# Shaping a nanobody against a Bacillales kinase

The starting design is a 113-residue nanobody that sits against a mostly helical patch on a kinase from Bacillales. The target sequence may represent just one domain of that protein.

Target sequence: MKLGIMCGMPLSGKSTYAKMLQDQGWVRVSLDDIRLALHGEIYKAEAEPLVWESAELMVKSLLKSGHNVIVDTTNRTRERRKRWIRVAKEFGLTLKIYYVDTDYKTCKERNKPLKRLSQDVLKQIYNEFQTPTPDEGKIIKVN

Starting nanobody: DVQLQASGGGSVQAGGSLRLSCVASQNISSFKAIGWYRQVPGSQRERVALIMFVVILYAGSVEGRFTISRDNAKNSIYLQMNNLKPEDSAVYYCRALLDRIYWGQGTQVTVSS

Predicted starting complex, target first:
């Protein structure tokens, strides 16, 4: 069994790669799907602790059942990735970090027609983004 | 398009039990989530019990009293409601997530003191 996480900017193509792994038999755990399942909204600040606890529970349960699991969210900071490092260690696994290194300009252009995020929010996410390092797990650059 | 048919509501005394059923128009094993929500007049619908893949979640107010179960062969989920309380009185809805959110019609549960 394997545990992977996507790591990349919004609109970088990370969900496309996660779906490709899903087609290869991985179970995709999507934080957006959990938000839709729990409360039906794109984001609800007071619900985020439950969203993340639900994601962790799903991942652990799937790993115990012998599945390969890919966590589909931005995982943009080292602090966010620590959760998955801890889970991987608990199961005796090396975390696989599928890093989608799409430049900010490209993500910004993709966002314009979709208007999925405000330009200020996208810039804030870019400024907060922490590139994964080898001490966190096995980095697999996918673009 | 997914259709959900909920049934099994009724009136009971406090401490009693009811079992709700929800039948889907297609294979529920492909659903991202399926479960039960309830609504008291004047309030928003609230989650009661939810199945997401192999994970089951309950609202804190019903944990230990309610049990959700699934029968994939019958495309059905159930909600066994034990030790019912007056605050459990509500319209109960079956809800599924596949490509989008689908709601069933409600079934009324009324618990008397």
């Amino acid at each position: 069994m394997k545990l992977g996480i996507m790591c990349g900017m919004p609109l970088s193509g990370k969900s496309t790669y996660a779906k490709m792994l899903q087609d290869q038999g991985w179970v995709r755990v999507s934080l957006d799907d959990i938000r839709l399942a729990l409360h039906g909204e794109i984001y609800k600040a007071e619900a985020e602790p439950l969203v993340w606890e639900s994601a962790e529970l799903m991942v652990k349960s799937l790993l115990k059942s012998g599945h390969n699991v890919i966590v589909d969210t931005t995982n943009r900071t080292r602090e966010r990735r620590k959760r998955w490092i801890r889970v991987a260690k608990e199961f005796g696994l090396t975390l696989k970090i599928y890093y989608v290194d799409t430049d900010y300009k490209t993500c910004k252009e993709r966002n314009k027609p979709l208007k999925r995020l405000s330009q200020d929010v996208l810039k804030q996410i870019y400024n907060e983004f922490q590139t994964p390092t080898p001490d966190e797990g096995k980095i697999i650059k996918v673009n | 398009d997914v259709q959900l048919q909920a049934s099994g509501g009724g009136s009971v005394q406090a401490g009693g039990s009811l079992r709700l059923s929800c039948v889907a128009s297609q294979n529920i094993s492909s659903f991202k989530a399926i479960g039960w929500y309830r609504q008291v007049p004047g309030s928003q619908r609230e989650r009661v019990a939810l199945i997401m893949f192999v994970v089951i979640l309950y609202a804190g107010s019903v944990e230990g009293r309610f049990t959700i179960s699934r029968d994939n062969a019958k495309n059905s989920i159930y909600l066994q409601m034990n030790n019912l309380k007056p605050e459990d009185s509500a319209v109960y809805y079956c809800r599924a997530l596949l490509d989008r959110i689908y709601w069933g019609q409600g079934t009324q549960v009324t618990v008397s003191s």

All structures and binding effects described here are computed predictions, not laboratory measurements. Residues are numbered sequentially along each chain, without an antibody numbering scheme.

The nanobody engages two helical stretches. On the first, binder K32 in the CDR1 loop forms a salt bridge with target D33, while binder Y37 and R95 hydrogen-bond to the backbone around target A37. Binder R47, L50 and L97 rest against the same stretch. On the second, CDR2 residues F53, V54 and V55 cover the largely nonpolar surface around target M58. Binder M52 reaches both.

Each mutant carries one or more swaps in the binder and is compared with the incumbent, the best design so far.

## CDR3 and the CDR2 tip

Binder L97 lies against target L36 and A37. What does L97W do?

Result: The mutant scores far below the starting design, and no reliable bound arrangement emerges. Tryptophan is probably too bulky for a spot so close to the helix, and L97 stays.

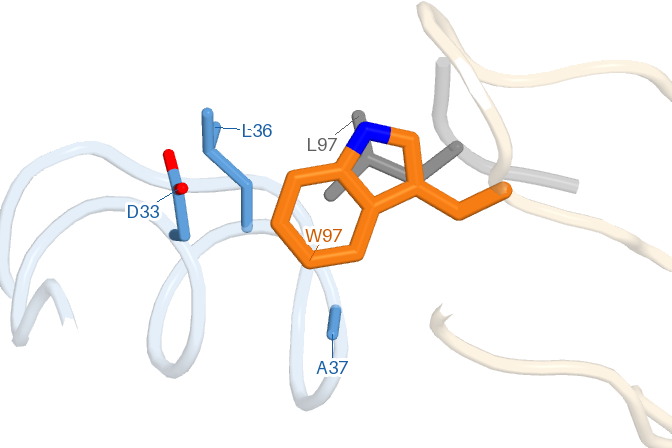
L97W beside target D33, L36 and A37, with the old side chain in gray, the new one in orange and target residues in blue. These views use one predicted model apiece and draw its polar contacts as dashes; only those that persist from model to model count as bonds in the text.

Binder F53 touches target M58, while binder F31 and L98 have no lasting contact with the kinase. How do F31L, F53L and L98K fare together?

Result: This mutant is predicted to bind more tightly and becomes the incumbent. L53 still meets target M58, and the other two positions stay off the target. Leucine may supply the nonpolar contact with less crowding, but no single swap can be credited.

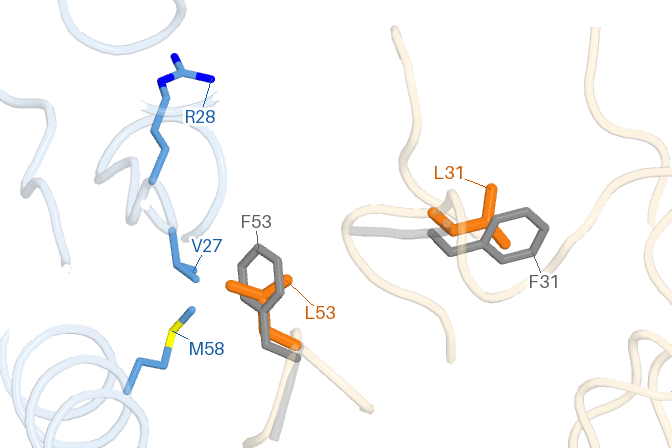
F53L and F31L, shown with target V27, R28 and M58.

Binder V55 sits on target L57 and M58, whereas binder I56 and K98 lack a consistent partner. What follows from V55I, I56T and the reversal K98L?

Result: The trio scores above the incumbent and is carried forward. I55 keeps both contacts and adds target S54. Elsewhere, binder A33 picks up target A37, and binder L50 loses target L38. Isoleucine's extra carbon may fill the surface better, though its effect is not isolated.

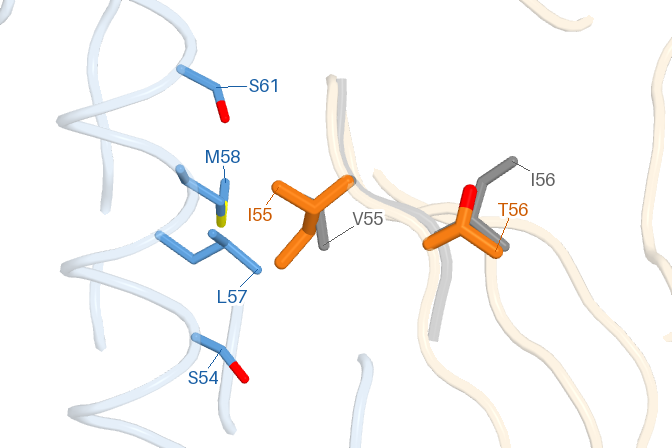
V55I and I56T, with target S54, L57, M58 and S61.

## Across both helices and the G40 loop

Binder K32 pairs with target D33 near the positively charged target R28. Binder I55 covers target S54, L57 and M58, and the binder's own L57 grazes target L38 and S54. What happens with K32R, I55L and L57W?

Result: The swaps are predicted to destabilize the complex severely, leaving no trustworthy placement. Charge and nonpolar character are preserved, so size or shape is the likelier problem.

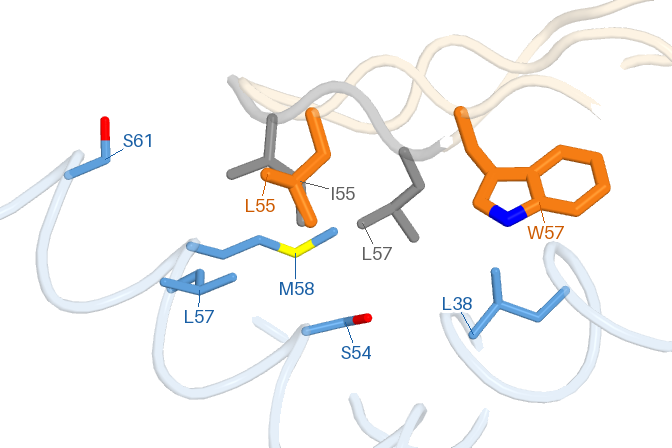
I55L and L57W near target L38, S54, L57 and M58.

Binder L53 contacts target M58, binder L97 meets target L36 and A37, and binder I101 rests on target G40 in a loop. What is the effect of L53S, L97Q and I101Q?

Result: Binding is predicted to be much weaker. S53 still reaches target M58, but Q97 loses target A37 and Q101 only skims target H39 and G40. Binder Y37 also loses a hydrogen bond to the backbone of target L38. Despite some added CDR2 contacts, polar side chains seem a poor substitute for nonpolar packing here.

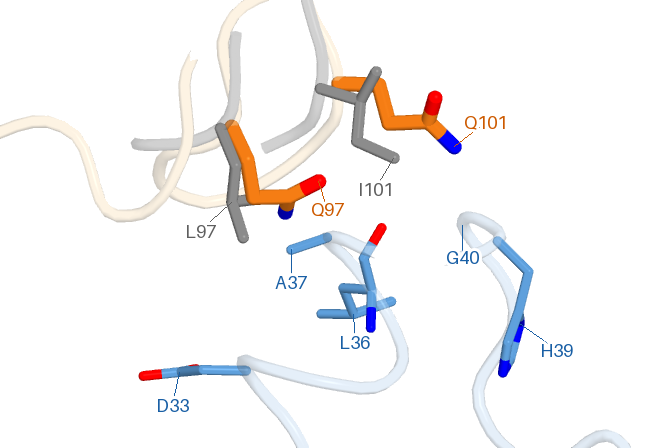
L97Q and I101Q beside target L36, A37, H39 and G40.

Binder R95 hydrogen-bonds to the backbone of target L36 and A37. What if R95N is combined with I55L, beside target M58, and I101F, beside target G40?

Result: This combination is expected to hurt binding badly, and its position on the kinase is uncertain. Asparagine may be too short to reach the backbone as arginine does, although the other swaps could also be responsible.

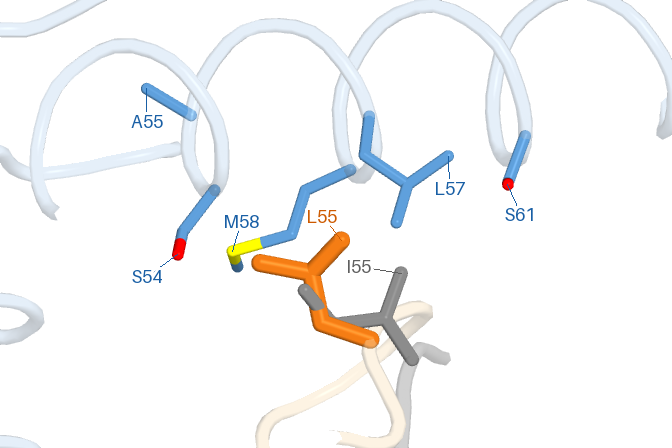
I55L laid onto the incumbent's pose, near target S54, L57, M58 and S61.

What does I101L do alone, reshaping the side chain that lies on target G40?

Result: The mutant scores about level with the incumbent, so I101 stays. L101 only brushes target L36 and G40. Binder L50 and M52 gain contact with target L38 as binder A33 loses target A37, and these shifts may cancel out.

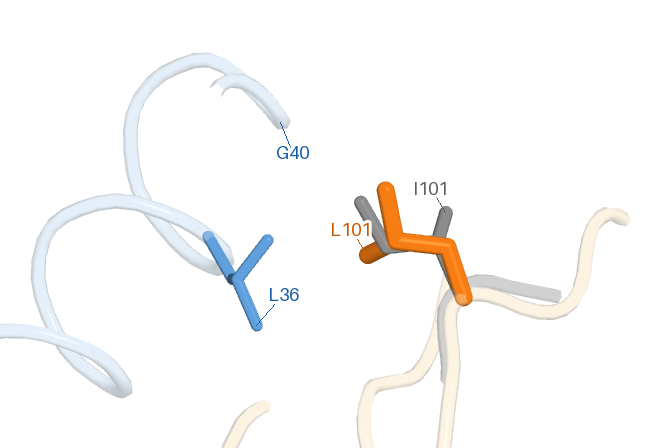
I101L next to target L36 and G40.

Binder K32 makes the salt bridge to target D33, binder I55 lies by target M58, and binder R95 bonds to the target backbone. How does the complex respond to K32F, I55Y and R95I?

Result: The mutant is predicted to bind far worse, with no dependable pose. Phenylalanine and isoleucine cannot make the polar bonds of the side chains they replace, a plausible cause, and tyrosine may add crowding.

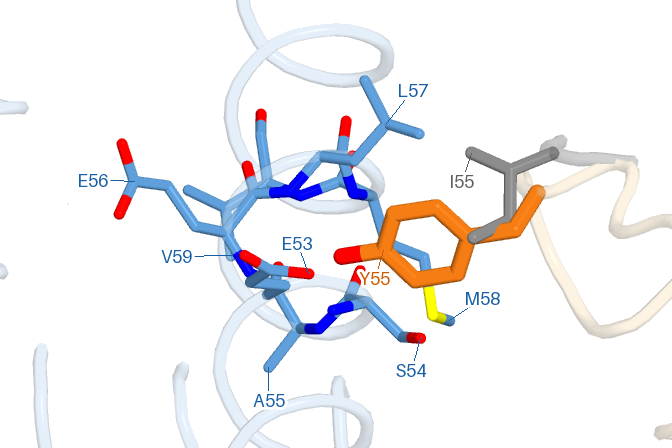
I55Y overlaid on the incumbent's pose, with target S54, L57 and M58.

## CDR2 and its neighbors along the helices

Binder I55 lies across target S54, L57 and M58. What comes of I55D alone?

Result: This single swap is predicted to destabilize the complex greatly, and the nanobody finds no well-defined seat. Aspartate likely pays a high price for shedding water beside leucine and methionine, which cannot balance its charge.

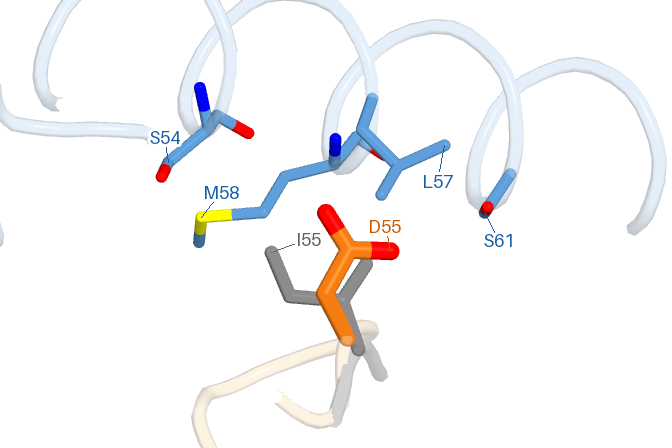
I55D placed on the incumbent's pose, beside target S54, L57, M58 and S61.

Binder K32, A33 and V54 touch target D33, A37 and L62, respectively. What do K32R, A33P and V54L do?

Result: They score far below the incumbent, without a clear binding geometry. Proline could distort the backbone beside the salt bridge, or either larger side chain could fit poorly.

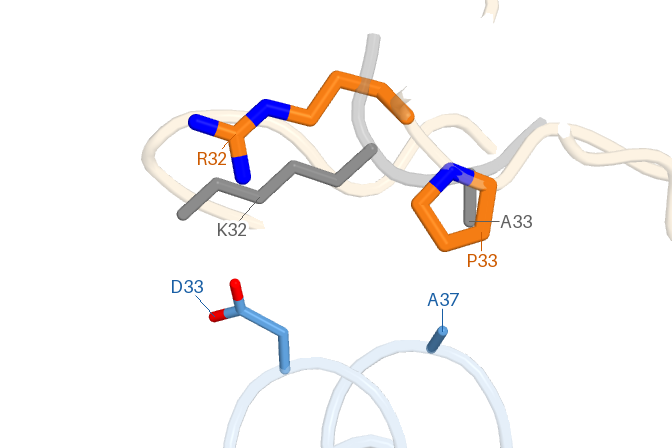
K32R and A33P laid onto the incumbent's pose, with target D33 and A37.

Binder L50 meets target A37, binder L57 lightly touches target L38 and S54, and binder L97 covers target L36 and A37. What about L50F, L57W and L97G?

Result: Much weaker binding is predicted, and the new contacts cannot be assigned with confidence. The aromatic rings may crowd CDR2, while glycine removes a packing side chain from CDR3.

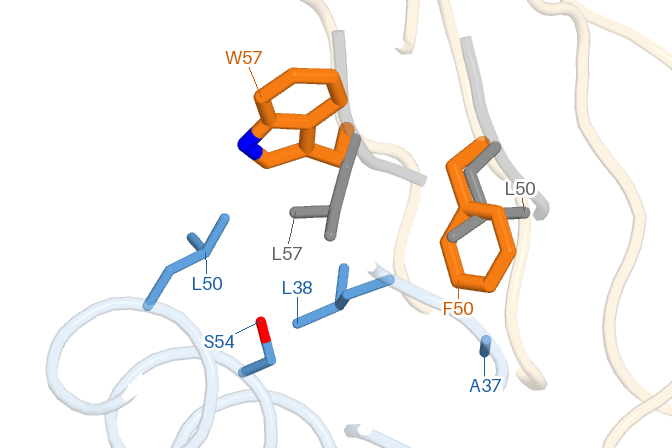
L57W and L50F overlaid on the incumbent's pose, near target A37, L38, L50 and S54.

Binder L53 touches target M58 and binder V54 touches target L62, while binder I28 makes no regular contact. How do I28L, L53I and V54I turn out?

Result: The mutant scores far below the incumbent. Yet I53 retains target M58, I54 adds target S61, L28 stays off the kinase, and binder L50 gains target L38. The contacts do not explain the drop.

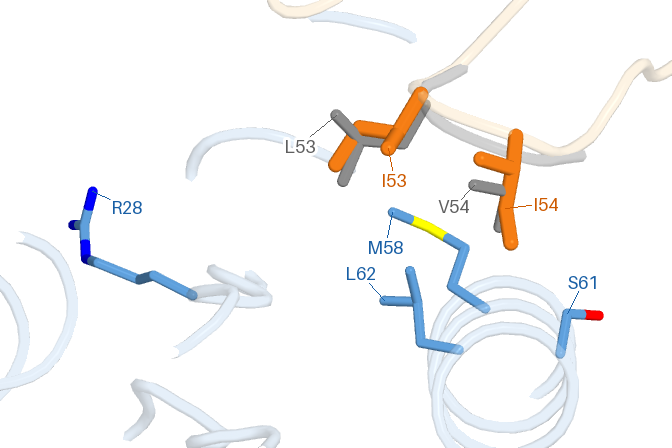
V54I and L53I, with target R28, M58, S61 and L62.

What if V54I, beside target L62, comes with K32S at the salt bridge to target D33 and L57N at the light contact with target L38 and S54?

Result: These swaps are expected to hurt binding greatly, and no convincing pose appears. Serine cannot form the salt bridge, which may matter, but V54I is also shared with the previous mutant.

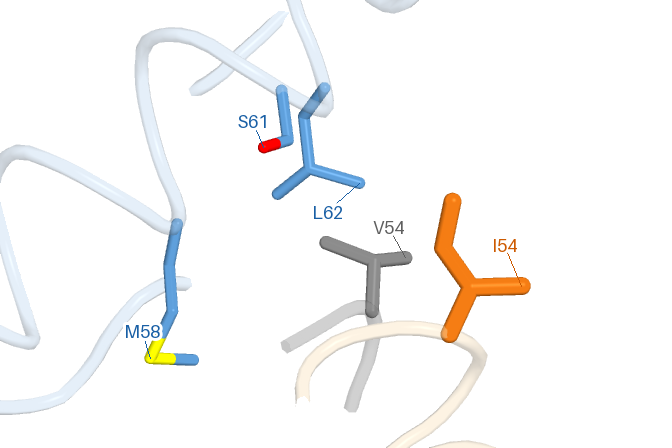
V54I set on the incumbent's pose, beside target M58, S61 and L62.

## The surface around target M58

I55F puts an aromatic ring where isoleucine meets target S54, L57 and M58. How does it compare?

Result: It is predicted to bind worse. F55 holds target L57 and M58 but loses S54. Binder L53 leaves target M58 and binder A33 leaves target A37, although binder M52 gains target D33. The ring seems to suit the surface chemically while nudging its neighbors out of place.

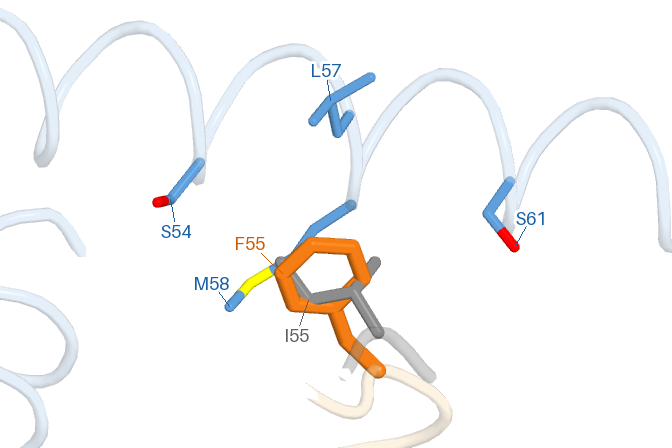
I55F near target S54, L57, M58 and S61.

Binder L53 and I55 both touch target M58, and binder V54 meets target L62. What happens with L53Q, V54I and I55F together?

Result: This set scores far below the incumbent. Q53 loses target M58 and only grazes target V27 and R28. I54 keeps target L62, and F55 again misses target S54. Since the drop exceeds that of I55F alone, the polar glutamine, the larger residue at 54 or both probably add to the cost.

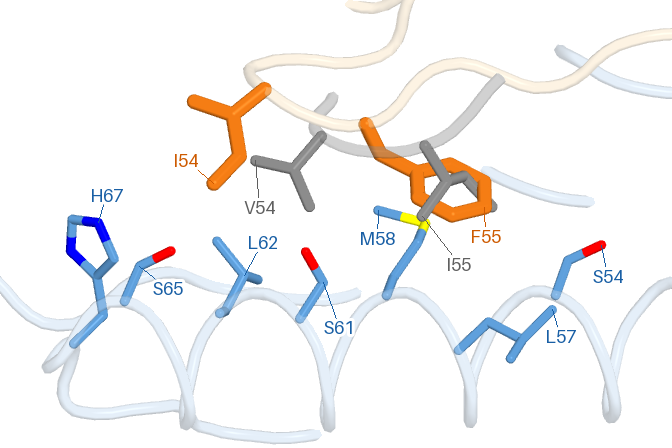
I55F and V54I, with target S54, L57, M58, S61 and L62.

V54G removes the side chain that rests on target L62. What is its effect?

Result: The swap is predicted to stabilize the complex, giving a new incumbent. G54 makes no persistent contact, but binder M52 gains target D33 and binder L53 gains target V29. Binder A33 and I55 lose target A37 and S54, respectively, and binder R47 loses a hydrogen bond to the backbone of target L38. Glycine's small size and backbone freedom may let the neighboring side chains settle more favorably.

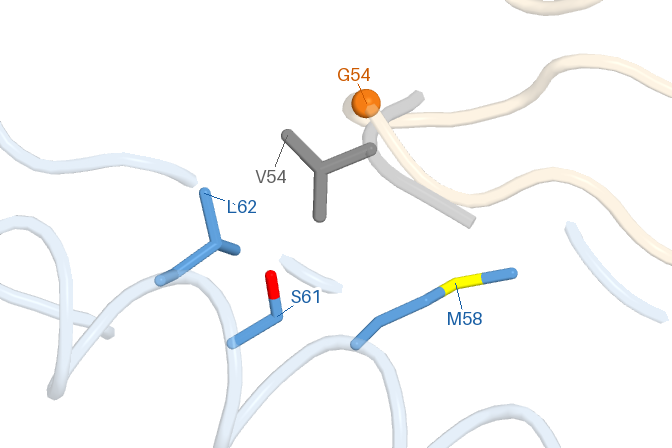
V54G beside target M58, S61 and L62.

Binder L50 now covers target A37 and L38, binder L53 meets target V29 and M58, and binder L57 skims target L38, S54 and M58. What do L50W, L53F and L57P bring?

Result: The mutant is predicted to bind far more weakly and has no reliable placement. Phenylalanine is accommodated at 53 in the starting design, so tryptophan's bulk or proline's rigidity may be the greater problem.

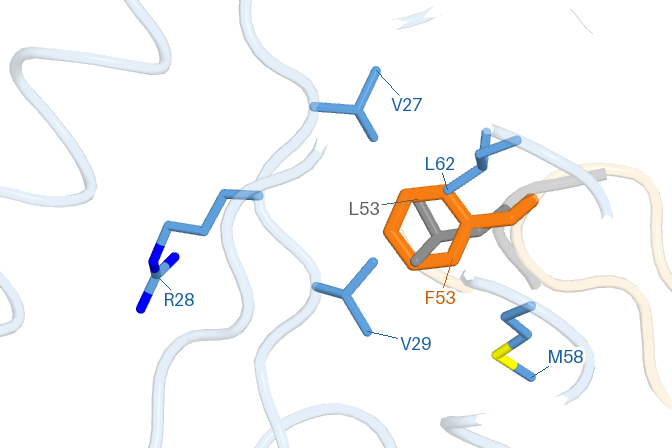
L53F among target V27, R28, V29, M58 and L62.

Binder L53 and I55 share target M58 and also reach target V29 and L57, respectively, while binder L31 has no stable contact. How do L31I, L53Q and I55F fare?

Result: They score far below the incumbent, with the pose left unresolved. L53Q and I55F also fare poorly in their earlier pairing, suggesting that a polar group and a large ring disrupt packing around target M58.

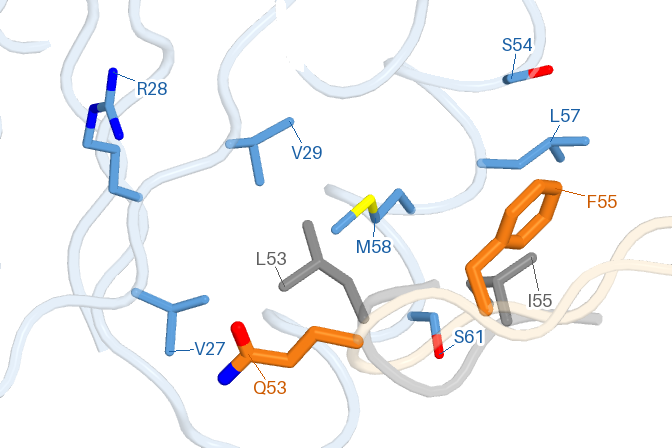
L53Q and I55F, with target V29, S54, L57 and M58.

## The whole interface

The best design carries F31L, F53L, V54G, V55I and I56T. It scores far above the start, and its interface is modelled with confidence.

Best design: DVQLQASGGGSVQAGGSLRLSCVASQNISSLKAIGWYRQVPGSQRERVALIMLGITLYAGSVEGRFTISRDNAKNSIYLQMNNLKPEDSAVYYCRALLDRIYWGQGTQVTVSS

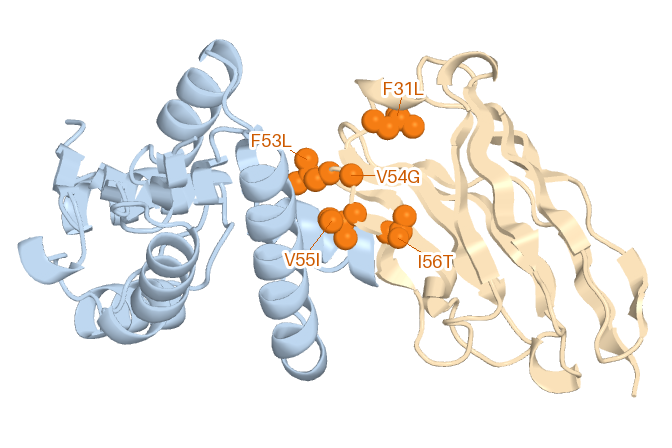
The whole complex, with the target in pale blue, the binder in pale orange and side chains that differ from the start as orange spheres.

Along target D33 to L38, the predictions favor polar anchors surrounded by close packing. Binder K32 supplies the salt bridge, binder Y37 and R95 bond to the backbone, and binder R47, L50, M52 and L97 lie against the helix. The case for keeping K32, L50 and R95 rests on combined swaps, and Y37, R47 and M52 are never varied. Beside target G40, binder position 101 accepts isoleucine or leucine.

Around target M58, the predictions favor medium-sized nonpolar side chains at binder M52, L53 and I55, with glycine at 54 even at the cost of a direct contact. They argue most clearly against aspartate or phenylalanine at binder position 55 and tryptophan at 97. Combined swaps also caution against polar residues at 53, added bulk at 54 and large rings at 50 or 57.